# Antibody substitutions at the surface of a sugar diacid utilization regulator

The target was a sugar diacid utilization regulator from Eubacteriales, possibly a single domain of the protein. The site comprised helical surfaces and neighboring loops, mixing charged and hydrophobic side chains.

Target sequence: MHEIHQYDIQKNGELIDTLECYLNHKQSIRKTSELMGVHARTVSYRLQKIVKLTRIDFDNIVEMLAVRNGIIILKILELL

Starting antibody Fv: VH: EVQLVESGGGLVQPGGSLRLSCAASEFTISDYDISWVRQAPGKGLEWVSVIWPDGGADYADSVKGRFTISRDSSKNTLYLQMNSLRAEDTAVYYCARLKHPHRLAYWGQGTLVTVSS VL: DIQMTQPPSPLFASVGDRVTITCRASQSVDFFLAWYQQKPGKAPKLLIYKASNLQSGVPSRFSGSGSETEFTLTISSLQPDDFATYYCQQYYTLPWTFGQGTKVEIK

A model of the two together, with the target as the first chain:
């Protein structure tokens, strides 16, 4: 998650927000694009960028649990 | 299990039109990116078009302006409207559902389109 | 557009052989590379994604390696069911493009 956060800062990107929305909505591109107000293609390529930065596999349930925990930790740290 | 079944192929003359269908089962078609991929007889695979969950579309340059990808959510069916057909459009046409990001994980059996006088 | 190049087809092999099929991209596709198997009259079947990740249900004798522009599919011990045509495909950027295929034929 740190690599995505560094990228978001550098690029004014919304990768962490997109990832959180995607995971919270059953990995639905359609729902994520609706909620974030962006085209589905944009969501799809943001997810590809996340995979490039982190090497995560959305089919790996253990990795997805770790990703969700990482997002929570980052939110806590940024509130500090 | 995820299934995709193409239909609507056949013989058509150059300059003609044809609409292909891809019936989906075990998933909601508007929730996923779905592509058409074609294969000319004895040749390799060529990506043709993709429809995104929000209804946006992208096309290969070779078909842009002539082909239109669409869907009917009430019938859970993907379509490819092919206009101004040319001999080089002769191929087996597959629909394939993407698994993110962007790999073609689920394929139909294909439907043959022959463009010939 | 990114061109994907596979070696000349066919590749002749015997049951039990270690078979290696290569794929080269005209520019970097990072690790967004897939391998497909296709038998005559059948749809392609996804074998490998992310250059090296085995798709669910695919036998462990299949493996993939490489990154950027050079990729390899390996069949550790060729089985009778493995005589087929193999395609690489980049899914890094549109248009998504395939190699021309490598047919594995019985020697």
């Amino acid at each position: 998650m740190h690599e995505i956060h560094q990228y978001d800062i550098q690029k004014n990107g919304e990768l962490i927000d997109t990832l959180e929305c995607y995971l919270n909505h059953k990995q639905s591109i359609r729902k994520t694009s609706e909620l974030m107000g962006v085209h589905a293609r944009t969501v799809s390529y943001r997810l590809q960028k996340i995979v490039k930065l982190t090497r995560i596999d959305f089919d790996n349930i253990v990795e997805m649990l770790a990703v969700r925990n990482g997002i929570i930790i980052l939110k806590i740290l940024e509130l500090l | 299990e995820v299934q995709l079944v193409e239909s609507g192929g056949g013989l058509v003359q150059p300059g003609g039109s044809l609409r292909l269908s891809c019936a989906a089962s075990e998933f909601t078609i508007s929730d996923y990116d779905i592509s058409w991929v074609r294969q000319a007889p004895g040749k390799g695979l060529e990506w043709v078009s993709v429809i995104w969950p929000d209804g946006g579309a992208d096309y290969a340059d070779s078909v842009k302006g002539r082909f239109t990808i669409s869907r009917d959510s009430s019938k859970n069916t993907l379509y490819l409207q092919m206009n101004s057909l040319r001999a080089e459009d002769t191929a087996v046409y597959y629909c394939a559902r993407l698994k993110h990001p962007h790999r073609l994980a689920y394929w139909g059996q294909g439907t043959l389109v022959t463009v010939s006088s | 557009d990114i061109q994907m190049t596979q070696p000349p087809s066919p590749l002749f092999a015997s049951v039990g052989d270690r078979v290696t099929i290569t794929c080269r991209a005209s520019q970097s596709v990072d690790f967004f590379l897939a391998w497909y198997q296709q038998k005559p009259g059948k749809a392609p079947k996804l074998l490998i994604y992310k250059a090296s990740n085995l798709q669910s249900g695919v036998p462990s004798r299949f493996s993939g390696s490489g990154s950027e522009t050079e990729f390899t599919l390996t069949i550790s011990s060729l089985q009778p069911d493995d005589f087929a045509t193999y395609y690489c495909q980049q899914y890094y950027t549109l248009p998504w493009t395939f190699g021309q295929g490598t047919k594995v034929e019985i020697k």

Binder residues are labeled VH or VL and numbered sequentially along each chain; unlabeled residues belong to the target. All structures and binding effects were computed, not measured. Each round modified the best design so far, called the reference, and was compared with it. Substitutions came in pairs, so neither partner's effect was isolated.

## Round 1: VH Pro101→Tyr / VL Tyr92→His

VH Pro101, in CDR-H3, packed against Gln48 and Val51, while the backbone of VL Tyr92, in CDR-L3, hydrogen-bonded to Gln48. The pair was computed to be unfavorable. No reliable binding geometry emerged, but tyrosine may have been too bulky for the proline's place against the helix.

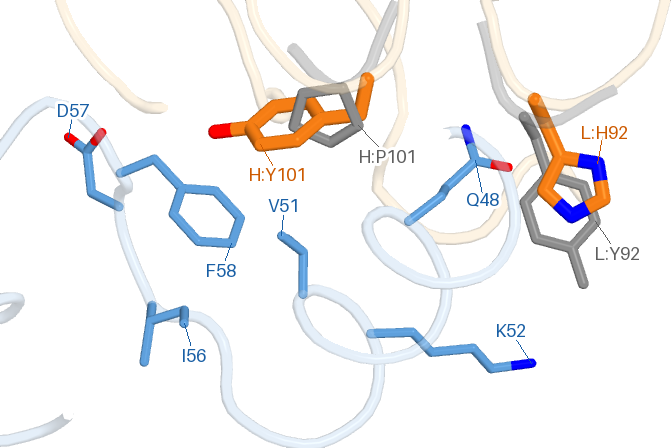
VH Pro101→Tyr / VL Tyr92→His near Gln48, Val51 and Lys52, with old side chains gray, new ones orange and target residues blue. Only one of the repeated predictions is pictured each time, with dashes for its possible hydrogen bonds; the description keeps to bonds found in a majority of the models.

## Round 2: VH Ser30→Asp / VH His102→Trp

VH Ser30 grazed Arg30. VH His102 hydrogen-bonded to Ser44 and Gln48 and packed against both and Tyr45. Predicted binding was essentially unchanged, and the reference stayed.

The aspartate formed a salt bridge with Arg30, and the tryptophan kept all but the Gln48 hydrogen bond. VH His100 gained contact with Ser44, but VL Asp30 lost its salt bridge to Lys52. Gains and losses perhaps canceled.

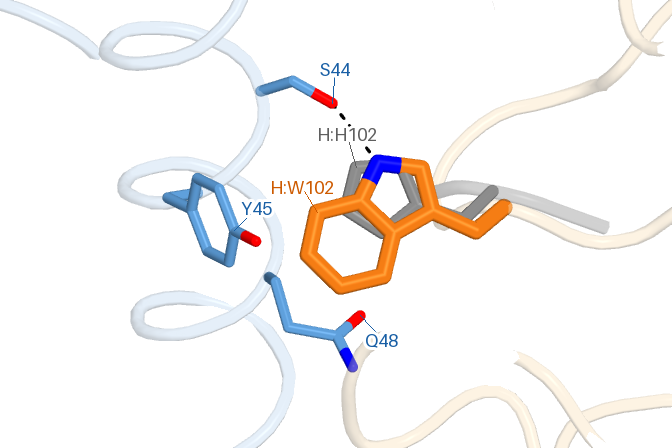
VH His102→Trp beside Ser44, Tyr45 and Gln48.

## Round 3: VH Ser30→Glu / VL Phe31→Ile

VH Ser30 lay at the margin by Arg30, whereas VL Phe31, in CDR-L1, rested on Val51, Lys52 and Arg55. The substitutions were predicted to diminish binding. The complex could not be modeled confidently; branched isoleucine may have covered these side chains less well than a flat ring.

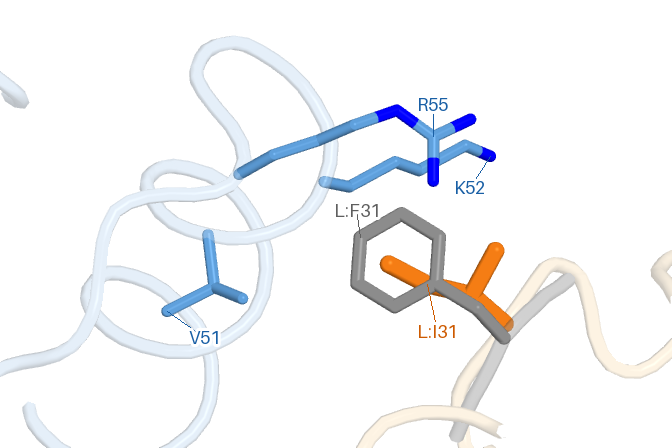
VL Phe31→Ile beside Val51, Lys52 and Arg55.

## Round 4: VH Asp54→Tyr / VH His102→Tyr

VH Asp54, in CDR-H2, contacted His39 and Ala40 and hydrogen-bonded to the Ala40 backbone. VH His102 lay against Ser44, Tyr45 and Gln48. Predicted binding was sharply reduced, and the pose was uncertain. Since position 102 had tolerated a large ring in round 2, replacing the small aspartate was the likelier problem.

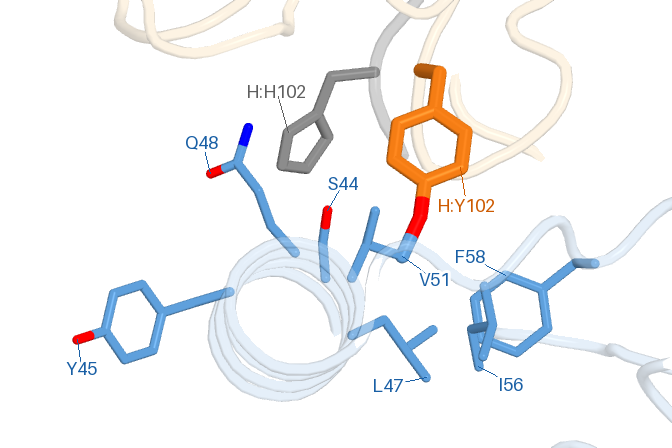
VH His102→Tyr with Ser44, Tyr45, Gln48 and their neighbors.

## Round 5: VH Pro53→Asp / VH Asp54→Ile

VH Pro53 nestled against Ile29, Arg30 and Ala40, next to the VH Asp54 bond to the Ala40 backbone. This combination was computed to be strongly unfavorable, with no dependable pose. Plausibly, it put charge against nonpolar side chains while removing a hydrogen-bond acceptor.

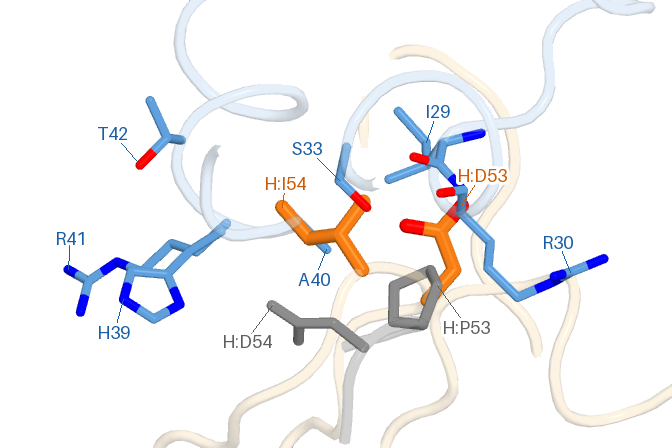
VH Pro53→Asp / VH Asp54→Ile, overlaid on the reference pose, near Ile29, Arg30, His39 and Ala40.

## Round 6: VL Tyr49→Leu / VL Tyr92→Arg

The framework residue VL Tyr49 packed against Asp57 and hydrogen-bonded to it; VL Tyr92 bonded to Gln48 through its backbone. Predicted binding fell steeply, and the contacts could not be established. Leucine lacks the tyrosine hydroxyl, and arginine may have been repelled by nearby Lys52.

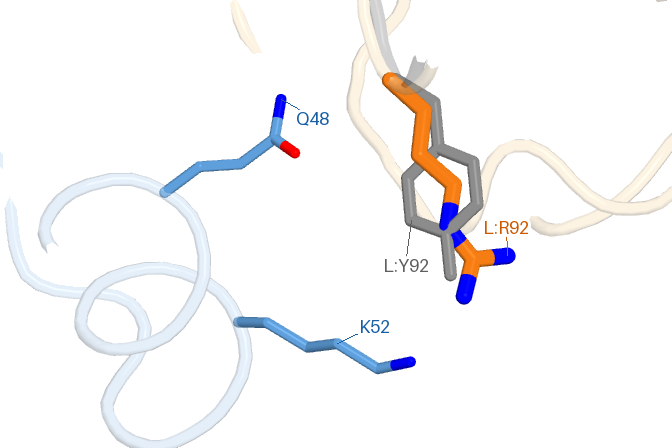
VL Tyr92→Arg, overlaid on the reference pose, near Gln48 and Lys52.

## Round 7: VH Ser30→Glu / VL Phe31→Tyr

VH Ser30 only brushed Arg30, and VL Phe31 covered Val51, Lys52 and Arg55. The pair was predicted to diminish binding and gave no trustworthy pose. Even an added hydroxyl might have disturbed the ring's fit, but the glutamate shared with round 3 could equally explain both results.

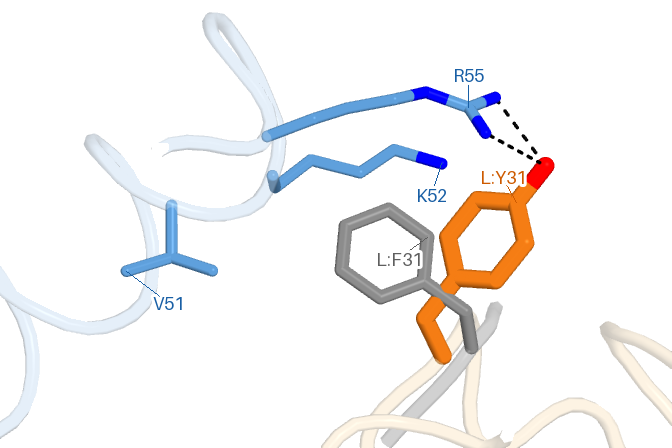
VL Phe31→Tyr beside Val51, Lys52 and Arg55.

## Round 8: VH Pro53→Ser / VL Tyr49→Arg

VH Pro53 contacted Ile29, Arg30 and Ala40, and VL Tyr49 engaged Asp57. Predicted binding was reduced, leaving the geometry unresolved. Serine offers less nonpolar surface and rigidity than proline, and any attraction between arginine and Asp57 apparently did not rescue the pair.

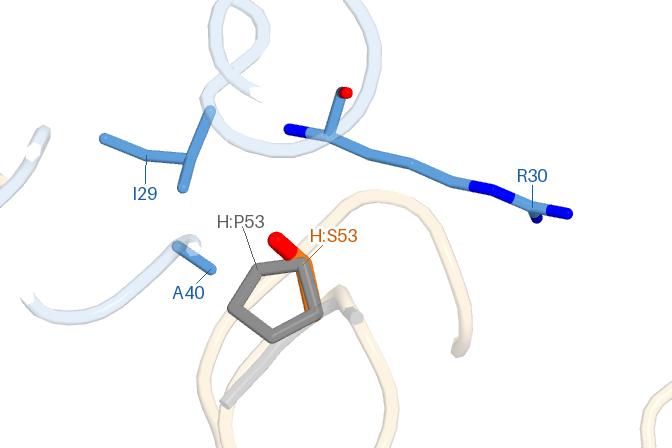
VH Pro53→Ser beside Ile29, Arg30 and Ala40.

## Round 9: VH His102→Phe / VL Tyr92→Asn

Both original residues hydrogen-bonded to Gln48, and VH His102 also bonded to Ser44 and touched Tyr45. The substitutions were computed to be favorable, and the variant became the reference.

The phenylalanine packed against Ser44 and Gln48 without hydrogen bonds, while the asparagine scarcely reached Gln48. Those bonds thus appeared dispensable. A nonpolar ring, which is cheaper to strip of water, may have suited this helix face.

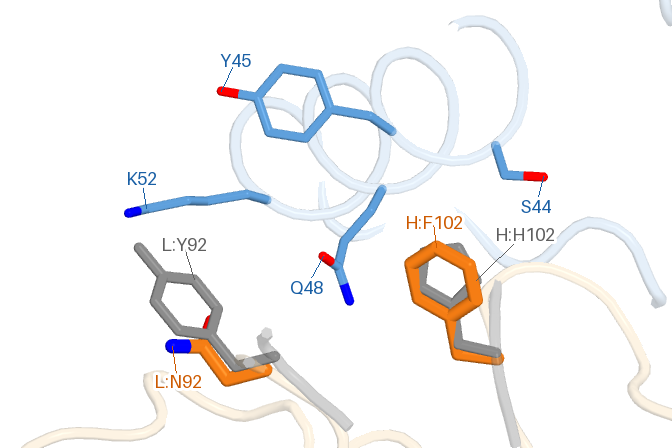
VH His102→Phe / VL Tyr92→Asn with Ser44, Tyr45, Gln48 and Lys52.

## Round 10: VL Phe32→Tyr / VL Lys50→Tyr

VL Phe32 packed against Gln48, Val51 and Lys52. VL Lys50, in CDR-L2, touched Val51 and Arg55 and hydrogen-bonded to the backbones of Arg55 and Ile56. Predicted binding was greatly reduced, with no credible pose. A rigid ring probably could not replace lysine's flexible reach to those backbone carbonyls.

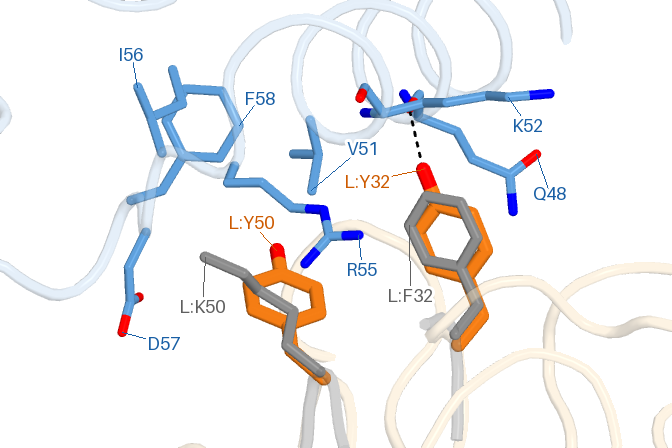
VL Phe32→Tyr / VL Lys50→Tyr near Gln48, Val51, Lys52, Arg55 and Ile56.

## Round 11: VH Asp33→Glu / VH His100→Gln

In the reference, VH Asp33 hydrogen-bonded to Ser44, and VH His100 bonded to Tyr22 and packed against Ile29. The pair was predicted to boost binding and was carried forward.

Glutamate preserved the Ser44 bond. Glutamine gave up Tyr22 but contacted both Ile29 and Leu47, suggesting that its flexible chain fitted this hydrophobic patch better.

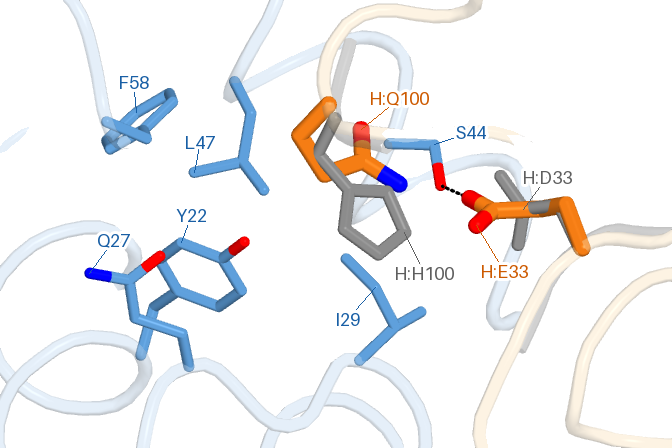
VH Asp33→Glu / VH His100→Gln with Tyr22, Ile29, Ser44 and Leu47.

## Round 12: VH Glu33→Leu / VH Asp54→Phe

VH Glu33 hydrogen-bonded to Ser44, and VH Asp54 to the Ala40 backbone. Replacing both was computed to be unfavorable.

Leucine packed against Ile29, phenylalanine against Arg30 and Glu34, and VH Trp52 gained contact with His39 and Ala40. The added packing seemingly could not repay the lost hydrogen bonds.

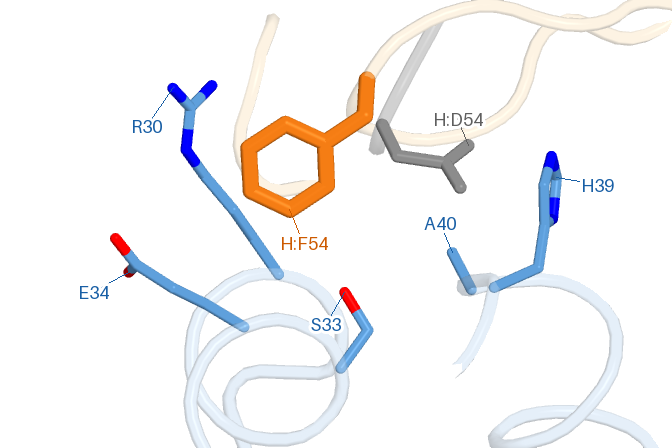
VH Asp54→Phe near Arg30, Glu34, His39 and Ala40.

## Round 13: VL Asn53→Ser / VL Leu94→Met

VL Asn53 hydrogen-bonded to Asp57, while VL Leu94 skimmed Tyr45. Predicted binding was improved, making this variant the reference.

Serine made no persistent target contact, methionine still only skimmed Tyr45, and VL Lys50 lost its packing against Arg55. The contacts did not explain the gain.

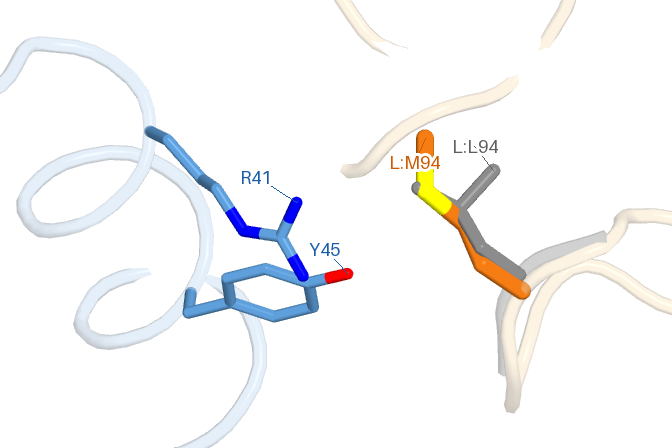
VL Leu94→Met near Arg41 and Tyr45.

## Round 14: VH Asp54→Asn / VL Asp30→Tyr

VH Asp54 bonded to the Ala40 backbone, and VL Asp30 formed a salt bridge with Lys52. The pair was computed to be roughly neutral and was not adopted.

Asparagine hydrogen-bonded to Ser33 instead, and tyrosine packed against and hydrogen-bonded to Lys52, although VH Trp52 lost contact with Ser44. The new polar contacts may have compensated for the old.

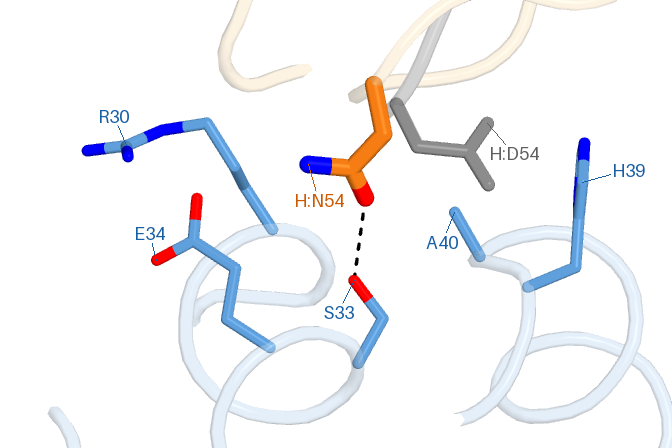
VH Asp54→Asn near Ser33, His39 and Ala40.

## Round 15: VH Ser30→Ala / VH Pro53→Met

VH Ser30 made a glancing contact with Arg30, which VH Pro53 packed against along with Ile29 and Ala40. These substitutions were predicted to diminish binding.

The alanine backbone hydrogen-bonded to Arg30, and VL Lys50 gained packing against Val51 and Arg55. However, methionine retained only Ile29, and VH Trp52 left Ser44. Proline's compact shape probably mattered beyond its hydrophobicity.

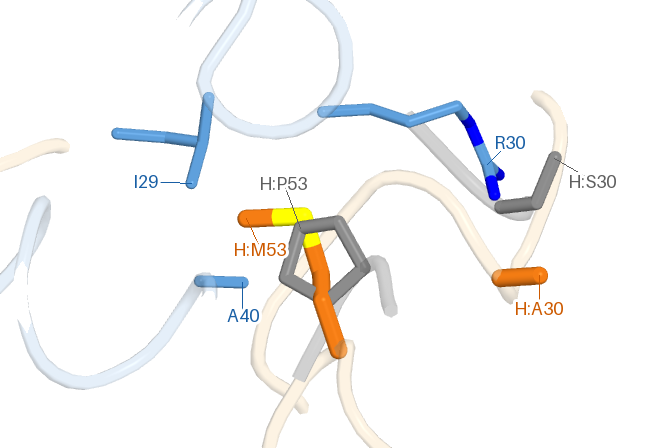
VH Ser30→Ala / VH Pro53→Met with Ile29, Arg30 and Ala40.

## Round 16: VH Pro101→Ala / VL Tyr49→Trp

VH Pro101 sat against Gln48 and Val51, and VL Tyr49 bonded to Asp57. The computed effect was highly unfavorable, and no pose was convincing. Alanine may have underfilled the space, while tryptophan lacks the hydroxyl that presumably held Asp57.

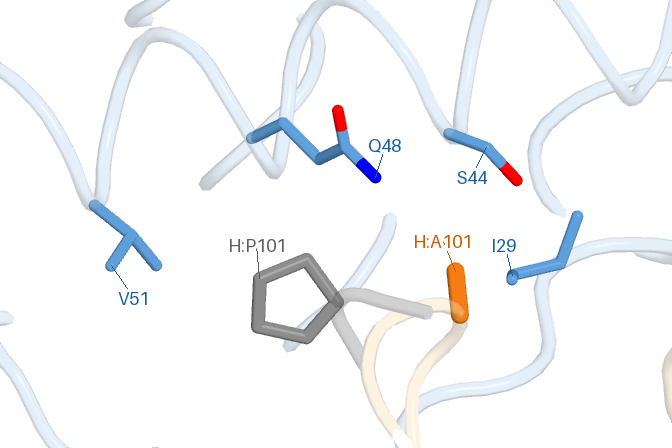
VH Pro101→Ala near Ile29, Ser44, Gln48 and Val51.

## Round 17: VH Pro101→Val / VL Phe32→Met

Both original residues packed against Gln48 and Val51, with VL Phe32 also reaching Lys52. Predicted binding was about the same, so the reference was retained.

Valine, close to proline in size, kept its contacts and added Leu47, whereas methionine lost Val51. VL Asn92 gained a hydrogen bond to Lys52, but the VL Asp30 salt bridge and the VH Gln100 contact with Leu47 disappeared. The interface seemed to redistribute its contacts without net benefit.

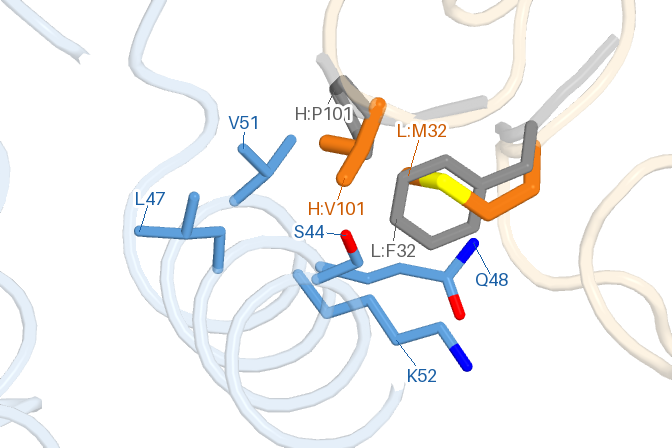
VH Pro101→Val / VL Phe32→Met with Leu47, Gln48, Val51 and Lys52.

## Round 18: VH Asp31→Gly / VH Arg103→Asn

VH Asp31 formed a salt bridge with Arg30, and VH Arg103 with Asp59. Predicted binding was reduced. Neither replacement held a stable target contact, and VH Arg71 now lay near the like-charged Arg30. Poorer charge complementarity was the likely cause.

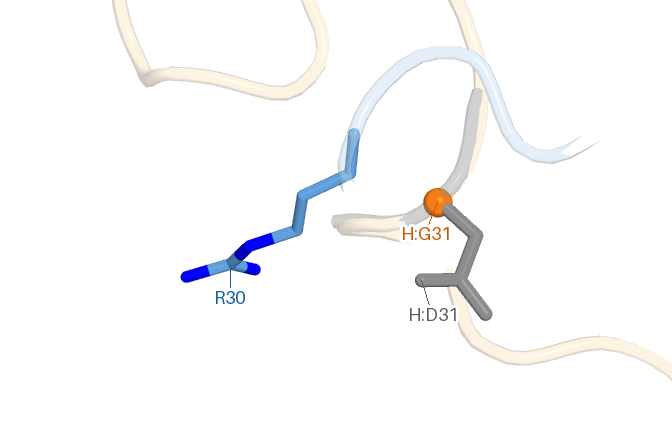
VH Asp31→Gly beside Arg30.

## The resulting design

The best design was the round 13 reference, carrying VH Asp33→Glu / His100→Gln / His102→Phe and VL Asn53→Ser / Tyr92→Asn / Leu94→Met. Its interface was confidently modeled, and its predicted binding was greatly improved over the start.

Final sequence: VH: EVQLVESGGGLVQPGGSLRLSCAASEFTISDYEISWVRQAPGKGLEWVSVIWPDGGADYADSVKGRFTISRDSSKNTLYLQMNSLRAEDTAVYYCARLKQPFRLAYWGQGTLVTVSS VL: DIQMTQPPSPLFASVGDRVTITCRASQSVDFFLAWYQQKPGKAPKLLIYKASSLQSGVPSRFSGSGSETEFTLTISSLQPDDFATYYCQQYNTMPWTFGQGTKVEIK

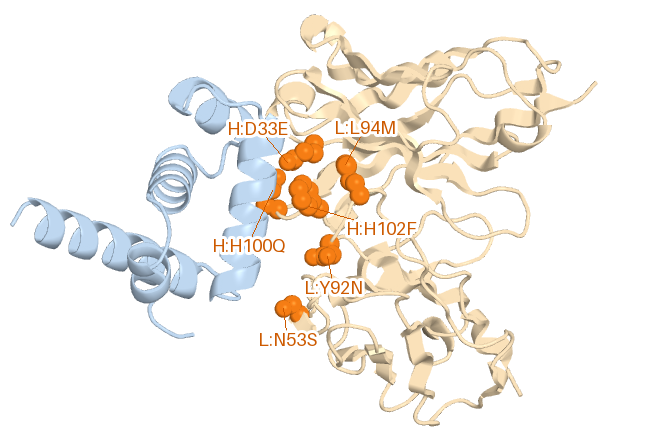
The final complex, with the target pale blue, the binder pale orange and substituted side chains as orange spheres.

## What the target favored

At the center, the predictions favored close packing from Ile29 and Leu47 across to Gln48 and Val51. This came from glutamine at VH 100, compact proline or valine at VH 101, phenylalanine at VH 102, and phenylalanines at VL 31 and 32. VH Trp52 and VH Pro53 extended the packing to Ala40 and Arg41.

Around this core, the favored design matched charges: VH Asp31 with Arg30, VH Asp58 with Arg41, VL Asp30 with Lys52, and VH Lys99 and VH Arg103 with Asp59. Hydrogen bonds linked VH Glu33 to Ser44, VL Tyr49 to Asp57, VL Lys50 to the Arg55 and Ile56 backbones, and the VL Tyr91 backbone to Gln48. VH 54 appeared to need a small polar side chain.

Although pairing left individual effects uncertain, the predictions argued against replacing VH Pro53, VL Phe31, VL Tyr49 or VL Lys50, placing hydrophobic or aromatic bulk at VH 54, greatly resizing VH 101, or removing the salt bridges to Arg30 and Asp59 together.